# A nanobody against a KTSC domain, mutation by mutation

The target was a KTSC domain-containing protein from Rhizobiaceae. The site lay where its N-terminal strand and the following loop ran alongside a helix, offering both exposed backbone and nonpolar side chains.

Target sequence: MHRIAVSSRLIAEIAYDPDRQHLDVTFQDGVVRELAQVPTKTVSGLLTATSPGSYYMTYIRKVFPRRDGTAASQSARTA

Starting nanobody: QVQLVESGGGLAQAGGSLRLSCAASGRTISDYNVAWFRQPPGKEREFVAAGIPDFGFTYYADSVKGRFTISRDNAKNTVYLQMNSLKPEDTAVYYCAAALRANLLNEAAYDYWGQGTQVTVSS

This is the structural model for those sequences.
Amino acid sequence: MHRIAVSSRLIAEIAYDPDRQHLDVTFQDGVVRELAQVPTKTVSGLLTATSPGSYYMTYIRKVFPRRDGTAASQSARTA
Amino acid sequence: QVQLVESGGGLAQAGGSLRLSCAASGRTISDYNVAWFRQPPGKEREFVAAGIPDFGFTYYADSVKGRFTISRDNAKNTVYLQMNSLKPEDTAVYYCAAALRANLLNEAAYDYWGQGTQVTVSS
Repeated sequence: MHRIAVSSRLIAEIAYDPDRQHLDVTFQDGVVRELAQVPTKTVSGLLTATSPGSYYMTYIRKVFPRRDGTAASQSARTA
Repeated sequence: QVQLVESGGGLAQAGGSLRLSCAASGRTISDYNVAWFRQPPGKEREFVAAGIPDFGFTYYADSVKGRFTISRDNAKNTVYLQMNSLKPEDTAVYYCAAALRANLLNEAAYDYWGQGTQVTVSS
């Protein structure tokens, strides 16, 4: 799995495995989303978008199945 | 911090080829997202190509797609831009740029820049 720090106010880092099409998104608040069936083209779109955070919210969030059904709630620890 | 030096620019005829090199020093280039930008005469600097070697991803501006190829040689700490089928509109100062954090098309996201190399394509 390859890790890339991202220039974004929402997203801190992604990790992607192109062979398994697994995308993990780490947000600035420490929450991690673990996604499956994410095509390489979509990761390319995220990394080339003017706003990676807006791209994620529009084209990734709720589009691809999650591998970990509990990871979404960890943002509450920062509140 | 990384220092970048471009080379390989010069005069070419339309239809010809040039290979630009971006040699890095001070740090290992494999830690960085690297892109090529160009500034045509009298125009704003524009994105040309970027590569993410760990993913095998490459991205090209539509105007150069199919004609230009970005690559890197980590053993030589160097990134290349192979430019084929050159056109007069490819005339520009070409810059390589590096960043630790990815936002590949946005020049403001790149922290380190070379001094540029001139490419001139005559008809």

Every structure and outcome here came from prediction, and none from a laboratory measurement. Numbering is sequential along each chain and follows no antibody scheme.

In the starting model, the binder's CDR2 reached from target His2 and Ile4, past Tyr16, to the helix face between Thr40 and Thr48. CDR3 hydrogen-bonded to the target backbone at Ala5, Ser7, Leu47 and Thr50. Each variant was compared with its parent sequence, the best design up to that point.

## Ile52 to Leu

Changing binder Ile52 to Leu seemed neutral for predicted binding. In CDR2, the isoleucine had rested against target Ile4 and Leu47. Leucine kept only Ile4, while binder Phe55 and Ala102 picked up target Arg3 and Ile4, respectively. The two isomers apparently served about equally, and the parent sequence was kept.

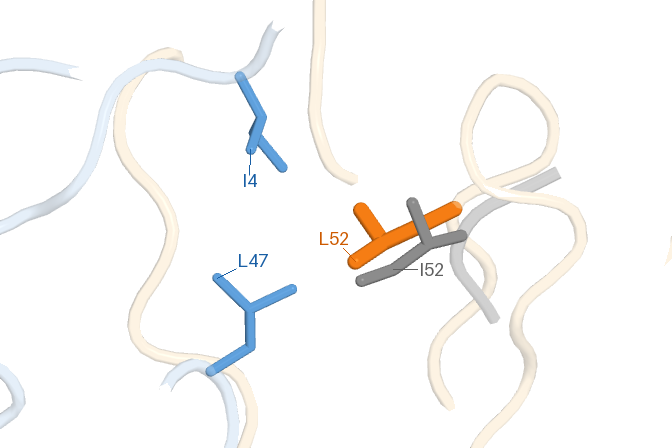
Binder Ile52 to Leu, with the old side chain gray, the new one orange, and target Ile4 and Leu47 blue. In every panel, a dashed line is a polar contact in that particular model; a bond that most other predictions lack is treated as absent in the text.

## Asn103 to Lys

The computed effect of Asn103 to Lys was unfavorable for binding. This CDR3 asparagine had hydrogen-bonded to the backbone of target Thr50. The variant could not be placed reliably and was dropped. A long, charged side chain may fit poorly where a short amide had approached the target loop.

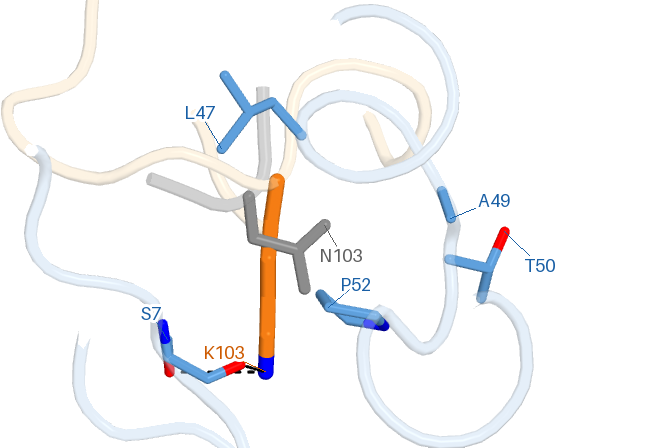
Asn103 to Lys beside target Ser7, Leu47, Ala49, Thr50 and Pro52.

## Leu104 to Ile

With Leu104 to Ile, engagement of the target was expected to be impaired. The CDR3 leucine had lain against target Leu47 and Thr48, with a main-chain hydrogen bond to Leu47. Branching next to the backbone might disturb that arrangement, although no dependable pose emerged to show it. Leucine stayed.

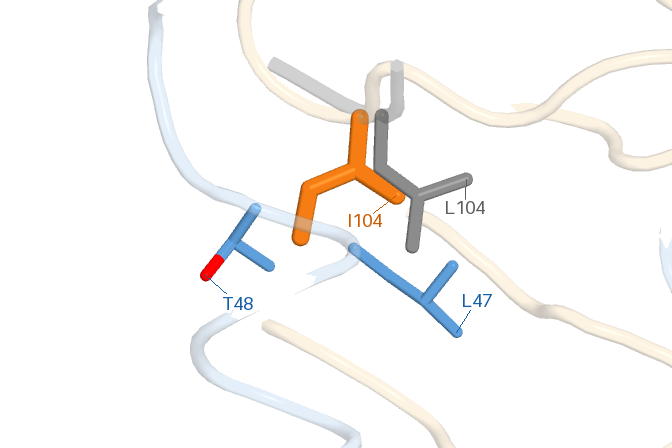
Leu104 to Ile, overlaid on the parent's pose, with target Leu47 and Thr48.

## Leu100 to Glu

Predicted binding by the Leu100 to Glu variant trailed that of the parent sequence. The leucine, in CDR3, had only grazed target Ala5, and the variant's position on the target was uncertain. So slight a contact did not explain the loss. The variant was set aside.

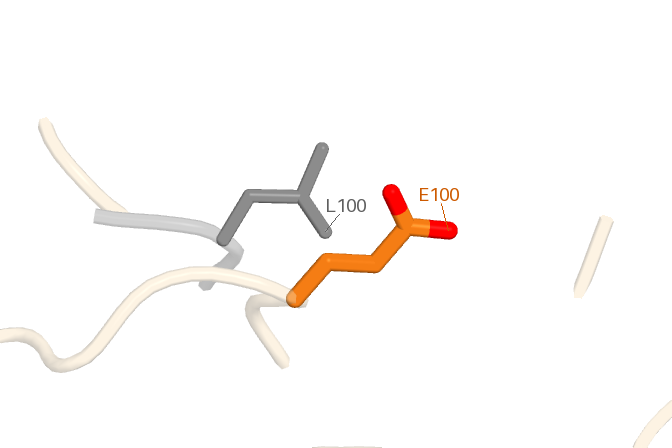
Leu100 to Glu, with no target residue near enough to draw.

## Leu105 to His

Leu105 to His seemed to hurt modelled binding. This CDR3 leucine had leaned on target Thr48, and with histidine the binder found no convincing placement. A polar ring may be a poorer partner for the threonine's methyl group. The starting design remained the parent sequence.

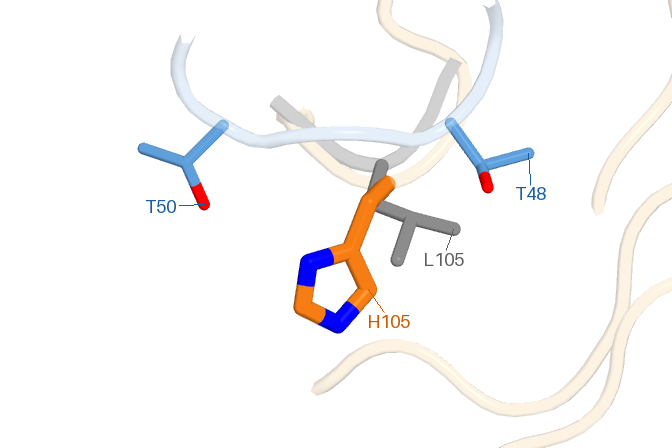
Leu105 to His near target Thr48 and Thr50.

## Ile52 to Leu, Leu100 to Glu and Ala109 to Val

Together, Ile52 to Leu, Leu100 to Glu and Ala109 to Val had a strongly favorable effect on predicted binding. Leu52 again kept target Ile4 and lost Leu47. Glu100 grazed target Ala5, and Val109 brushed Ser7, where alanine had made no steady contact. Binder Phe55 gained target Ile14, while Phe57 lost its packing against Tyr16 and Tyr59 its packing against Ser44.

These small shifts did not account for the gain. Alone, the first mutation had been neutral and the second unfavorable, but Val109 was never tested separately, so the credit belonged to the combination. All three were carried forward.

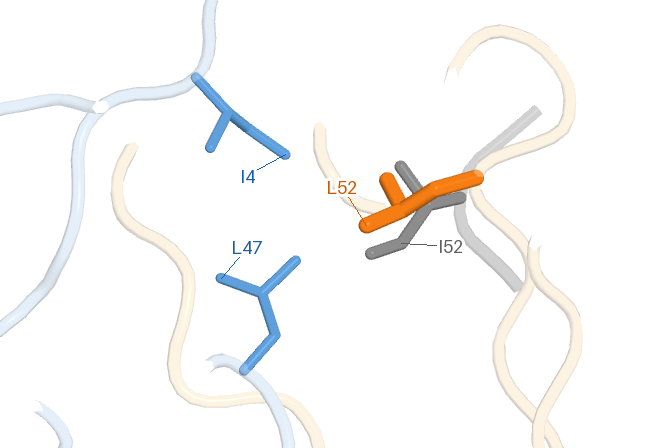
Ile52 to Leu in the triple variant, with target Ile4 and Leu47.

## Phe57 to His

Once the binder took on Phe57 to His, its predicted engagement was severely impaired. The CDR2 phenyl ring had covered Thr40 and Ser44 on the target helix, whereas the histidine variant had no trustworthy pose. A smaller, more polar ring probably suited this surface badly, and it was not kept.

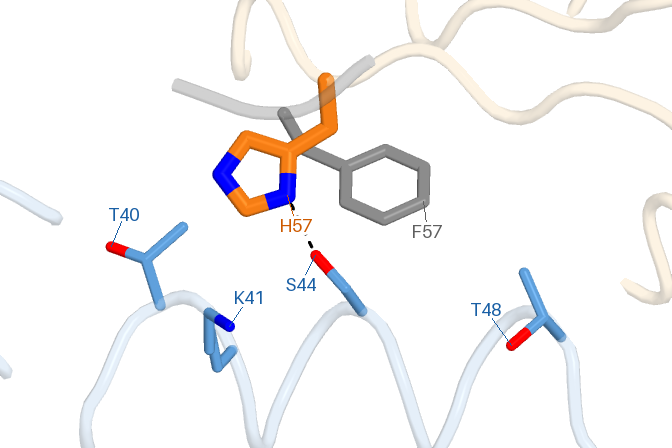
Phe57 to His facing target Thr40, Lys41, Ser44 and Thr48.

## Leu52 to Arg

Computed binding by the Leu52 to Arg variant fell short of the parent's. Arginine still touched target Ile4, as leucine had, so no lost contact explained the result. Bringing a charge close to that nonpolar side chain was a plausible cost. Leu52 was retained.

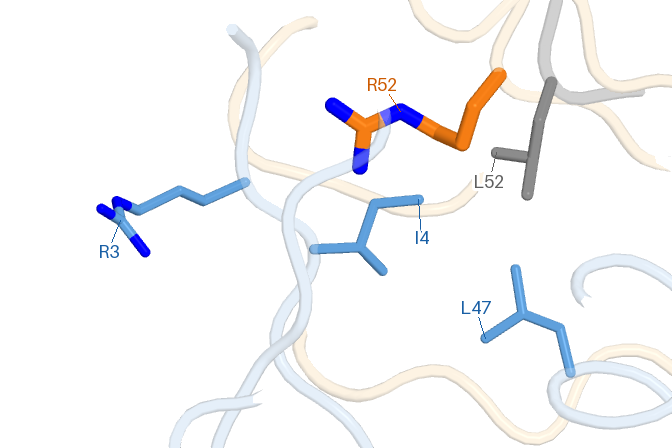
Leu52 to Arg beside target Arg3, Ile4 and Leu47.

## Phe57 to Ile

Phe57 to Ile appeared to make little difference to predicted binding. Isoleucine kept target Thr40 and Ser44 and added Val43. Binder Phe55 gained target Arg3, while Asn103 lost its hydrogen bond to Thr50. Set against the histidine result, this suggested that nonpolar character mattered more here than having a ring. The parent sequence was unchanged.

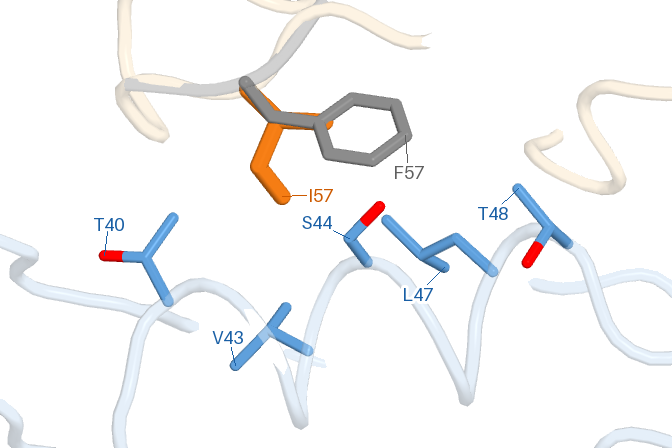
Phe57 to Ile with target Thr40, Val43, Ser44, Leu47 and Thr48.

## Leu52 to Ile, Glu100 to Arg and Val109 to Ala

The joint effect of Leu52 to Ile, Glu100 to Arg and Val109 to Ala was strongly unfavorable for modelled binding. Position 52 traded target Ile4 for Leu47, Arg100 merely skimmed Ala5, and Ala109 lost the light touch on Ser7. Binder Asp54 gained a backbone hydrogen bond to target His2.

This amounted to the starting design with arginine at 100, so the cost of the positive charge could not be separated from that of the two reversions. None was adopted.

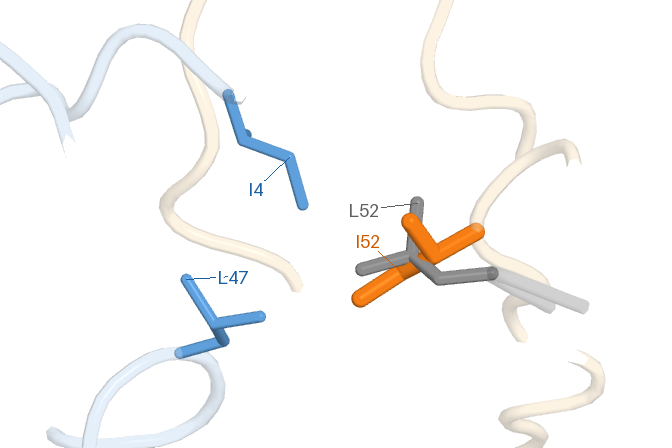
Leu52 to Ile in the triple variant, with target Ile4 and Leu47.

## Asp54 to Tyr, Arg101 to Ala and Ala102 to Trp

With Asp54 to Tyr, Arg101 to Ala and Ala102 to Trp, the binder was expected to engage far less well. Asp54 had touched target His2, and Arg101 had run along target Ala5, Val6 and Ser7. Ala102 had sat against target Ile4, pairing its backbone with those of Ala5 and Ser7.

The variant gave no reliable complex and was discarded. Tryptophan could well have crowded the backbone pairing, but any of the three mutations may have contributed.

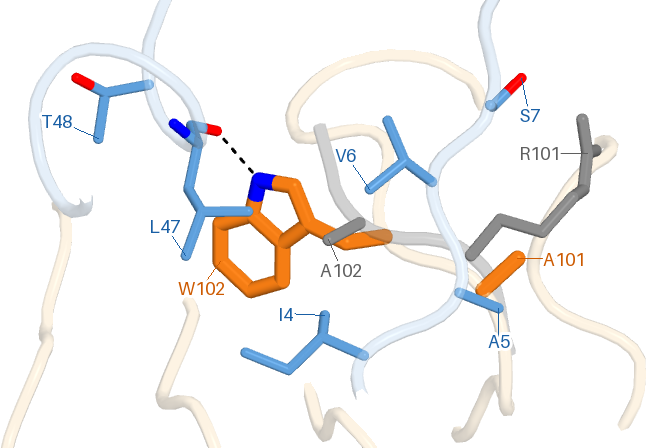
Ala102 to Trp and Arg101 to Ala, with target Ile4 through Ser7, Leu47 and Thr48.

## Phe57 to Trp

Predicted binding by the Phe57 to Trp variant surpassed that of the parent sequence. Where phenylalanine had met target Thr40 and Ser44, the indole reached Tyr16, Thr40, Val43 and Leu47. Its broader face probably covered more of the nonpolar surface between strand and helix.

Nearby, binder Asp54 gained target Ile4, Phe55 exchanged Ile14 for Pro18, and Tyr59 formed a hydrogen bond to Ser44. Trp57 was carried forward.

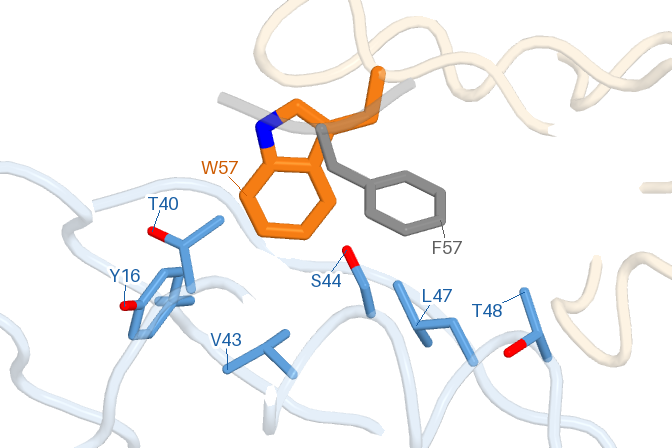
Phe57 to Trp among target Tyr16, Thr40, Val43, Ser44, Leu47 and Thr48.

## Pro53 to Arg

Pro53 to Arg seemed to help computed binding greatly. The CDR2 proline had made no consistent contact, whereas arginine hydrogen-bonded to the backbone of target Arg3. That added hold on the strand was a likely reason, though removing proline may also have relaxed the loop.

Binder Asn103 lost its bond to target Thr50, which suggested that this bond was dispensable. The variant became the parent sequence.

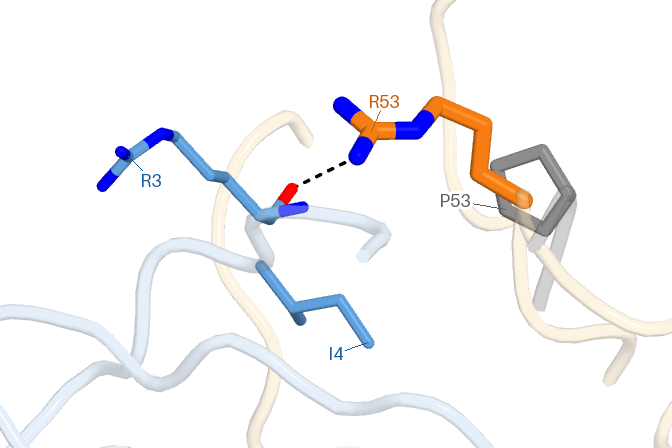
Pro53 to Arg next to target Arg3 and Ile4.

## Phe55 to Leu, Arg101 to Phe and Leu104 to Phe

The predicted effect of combining Phe55 to Leu, Arg101 to Phe and Leu104 to Phe was highly unfavorable for binding. Leu55 kept target His2 and Pro18 but exchanged Tyr16 for Ile4. Phe101 added target Val6 to Ala5 and Ser7. Phe104 touched target Thr48, having lost both the packing and the main-chain bond to Leu47.

Binder Asn103 gained contacts with target Ser7, but Leu52 came away from Ile4 and Leu47, and Asp54 lost a hydrogen bond to His2. Loosening around target Leu47 may have been the trouble, though no single mutation could be blamed. The parent sequence stood.

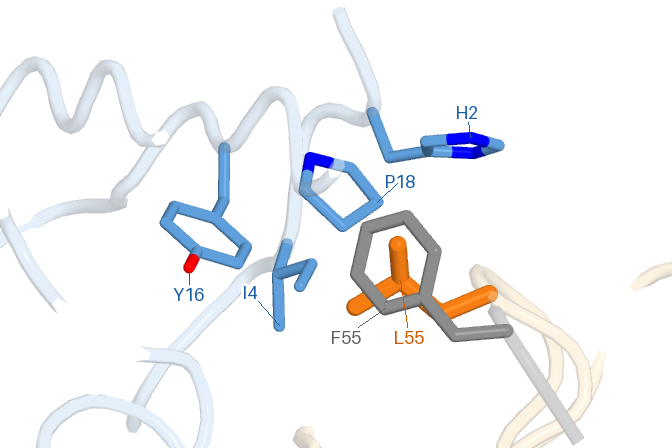
Phe55 to Leu in the triple variant, with target His2, Ile4, Tyr16 and Pro18.

## Tyr59 to Leu

Given Tyr59 to Leu, the binder's modelled engagement was greatly impaired. The CDR2 tyrosine had lain across target Ser44 and Thr48 and hydrogen-bonded to Ser44. Leucine, shorter and lacking a hydroxyl, kept only Thr48.

Binder Phe55 and Trp57 gained target Ile4 and Ser44, respectively, but Leu52 lost its packing against Ile4 and Leu104 its packing against Leu47. Tyrosine probably helped seat both loops, and it stayed.

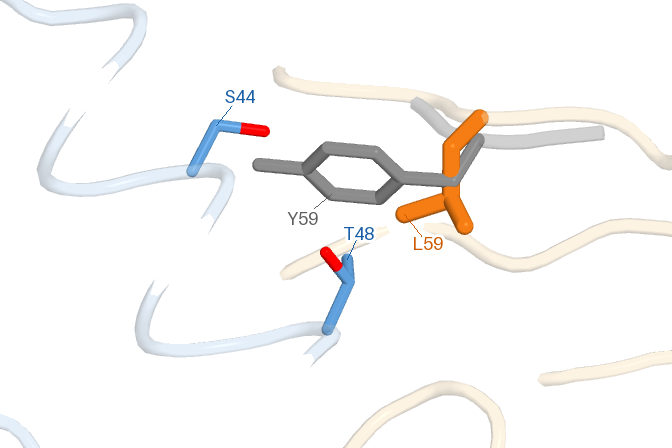
Tyr59 to Leu opposite target Ser44 and Thr48.

## Phe55 to Trp

The Phe55 to Trp variant lagged behind the parent sequence in predicted binding. Phenylalanine, in CDR2, had touched target His2, Tyr16 and Pro18. Tryptophan spread over His2, Arg3, Ile4, Ile14, Tyr16 and Val43, and hydrogen-bonded to the Arg3 backbone.

Binder Trp57 and Asn103 regained target Leu47 and Thr50, respectively. However, binder Arg53 and Asp54 lost their hydrogen bonds to target Arg3 and His2, and Leu52 lost Leu47. The larger ring seemed to win its contacts at its neighbors' expense, and it was not kept.

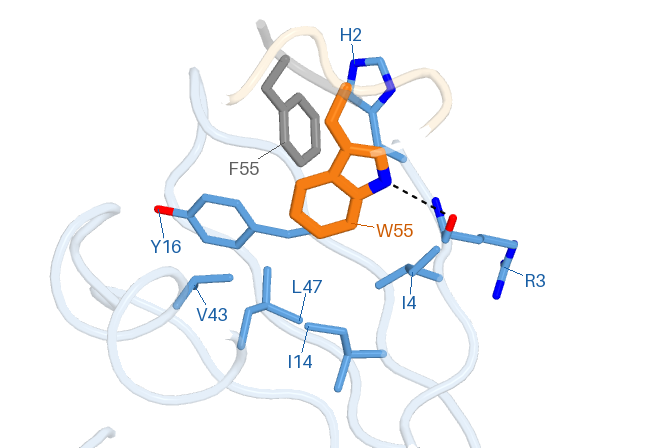
Phe55 to Trp among target His2, Arg3, Ile4, Ile14, Tyr16, Val43 and Leu47.

## Phe55 to Lys

Phe55 to Lys appeared to hurt computed binding badly. The phenyl ring had fitted against target His2, Tyr16 and Pro18, but no credible placement was found with lysine. A flexible, charged chain was presumably a poor match for those three rings. Phe55 remained.

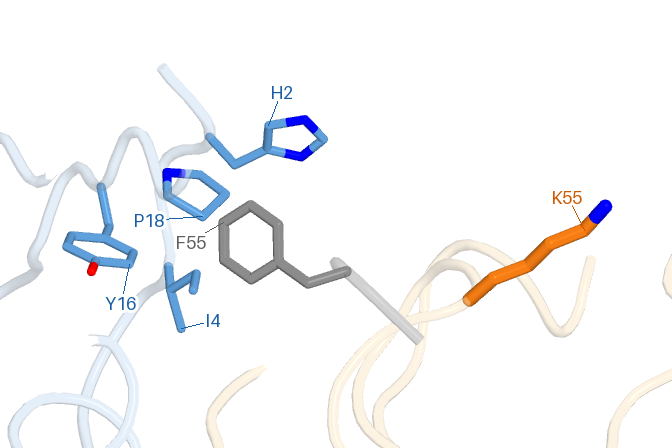
Phe55 to Lys, overlaid on the parent's pose, with target His2, Ile4, Tyr16 and Pro18.

## Glu100 to Thr

The effect of Glu100 to Thr was neutral for predicted binding. Both residues only brushed target Ala5, and binder Trp57 gained a contact with target Leu47. The negative charge therefore seemed unnecessary in this background. The parent sequence kept its glutamate.

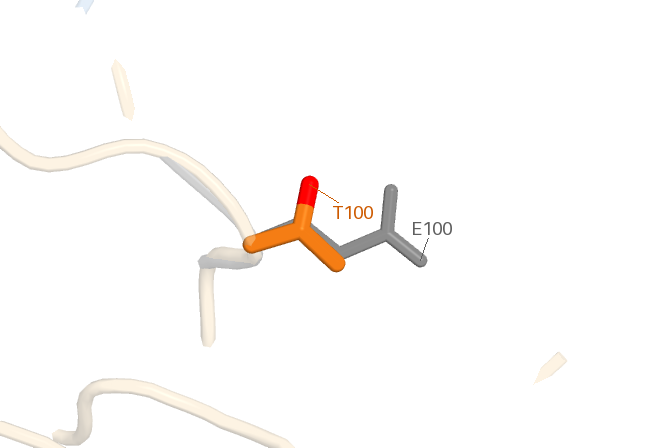
Glu100 to Thr, with no target residue close enough to show.

## The final design

The best design came from the Pro53 to Arg step and also carried Ile52 to Leu, Phe57 to Trp, Leu100 to Glu and Ala109 to Val. Its predicted binding was far better than the starting nanobody's, and its interface was modelled with confidence.

Final nanobody: QVQLVESGGGLAQAGGSLRLSCAASGRTISDYNVAWFRQPPGKEREFVAAGLRDFGWTYYADSVKGRFTISRDNAKNTVYLQMNSLKPEDTAVYYCAAAERANLLNEAVYDYWGQGTQVTVSS

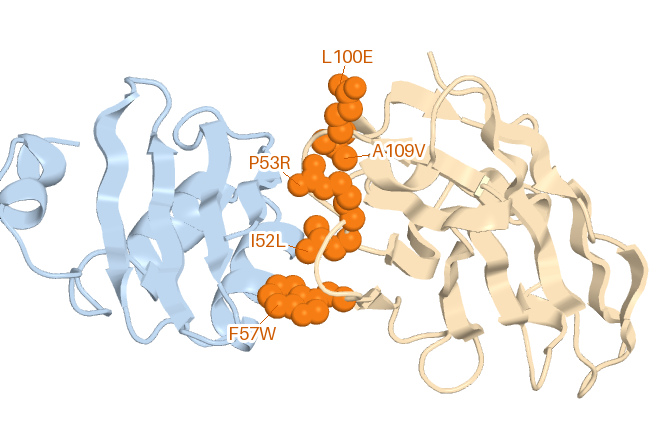
The final complex, with the target pale blue, the binder pale orange, and side chains that differ from the start as orange spheres.

## What this target wants from a binder

The predictions favored a nonpolar CDR2 surface between the target's strands and helix. Binder position 52 suited an aliphatic residue against target Ile4 and Leu47. Position 55 did best with phenylalanine against target His2, Tyr16 and Pro18, and position 57 with tryptophan against Tyr16, Thr40 and Val43. Hydrogen bonds framed this patch, from binder Arg53 to the target's Arg3 backbone, from Asp54 to His2, and from Tyr59 to Ser44.

In CDR3, the favored designs kept Arg101 and a small Ala102 along target Ala5 and Ser7, Asn103 by the loop after the helix, and leucines at 104 and 105 against target Leu47 and Thr48. Val109 and Glu100 hardly touched the target, yet arrived with Leu52 in a large predicted gain, and threonine served about as well at 100.

The predictions argued against positive charge at binder positions 52, 55 and 103, histidine at 57 or 105, isoleucine at 104, and leucine in place of Tyr59. They favored tryptophan at 57, where a neighbor gained a hydrogen bond, but not at 55, where the extra contacts came with the loss of neighboring ones.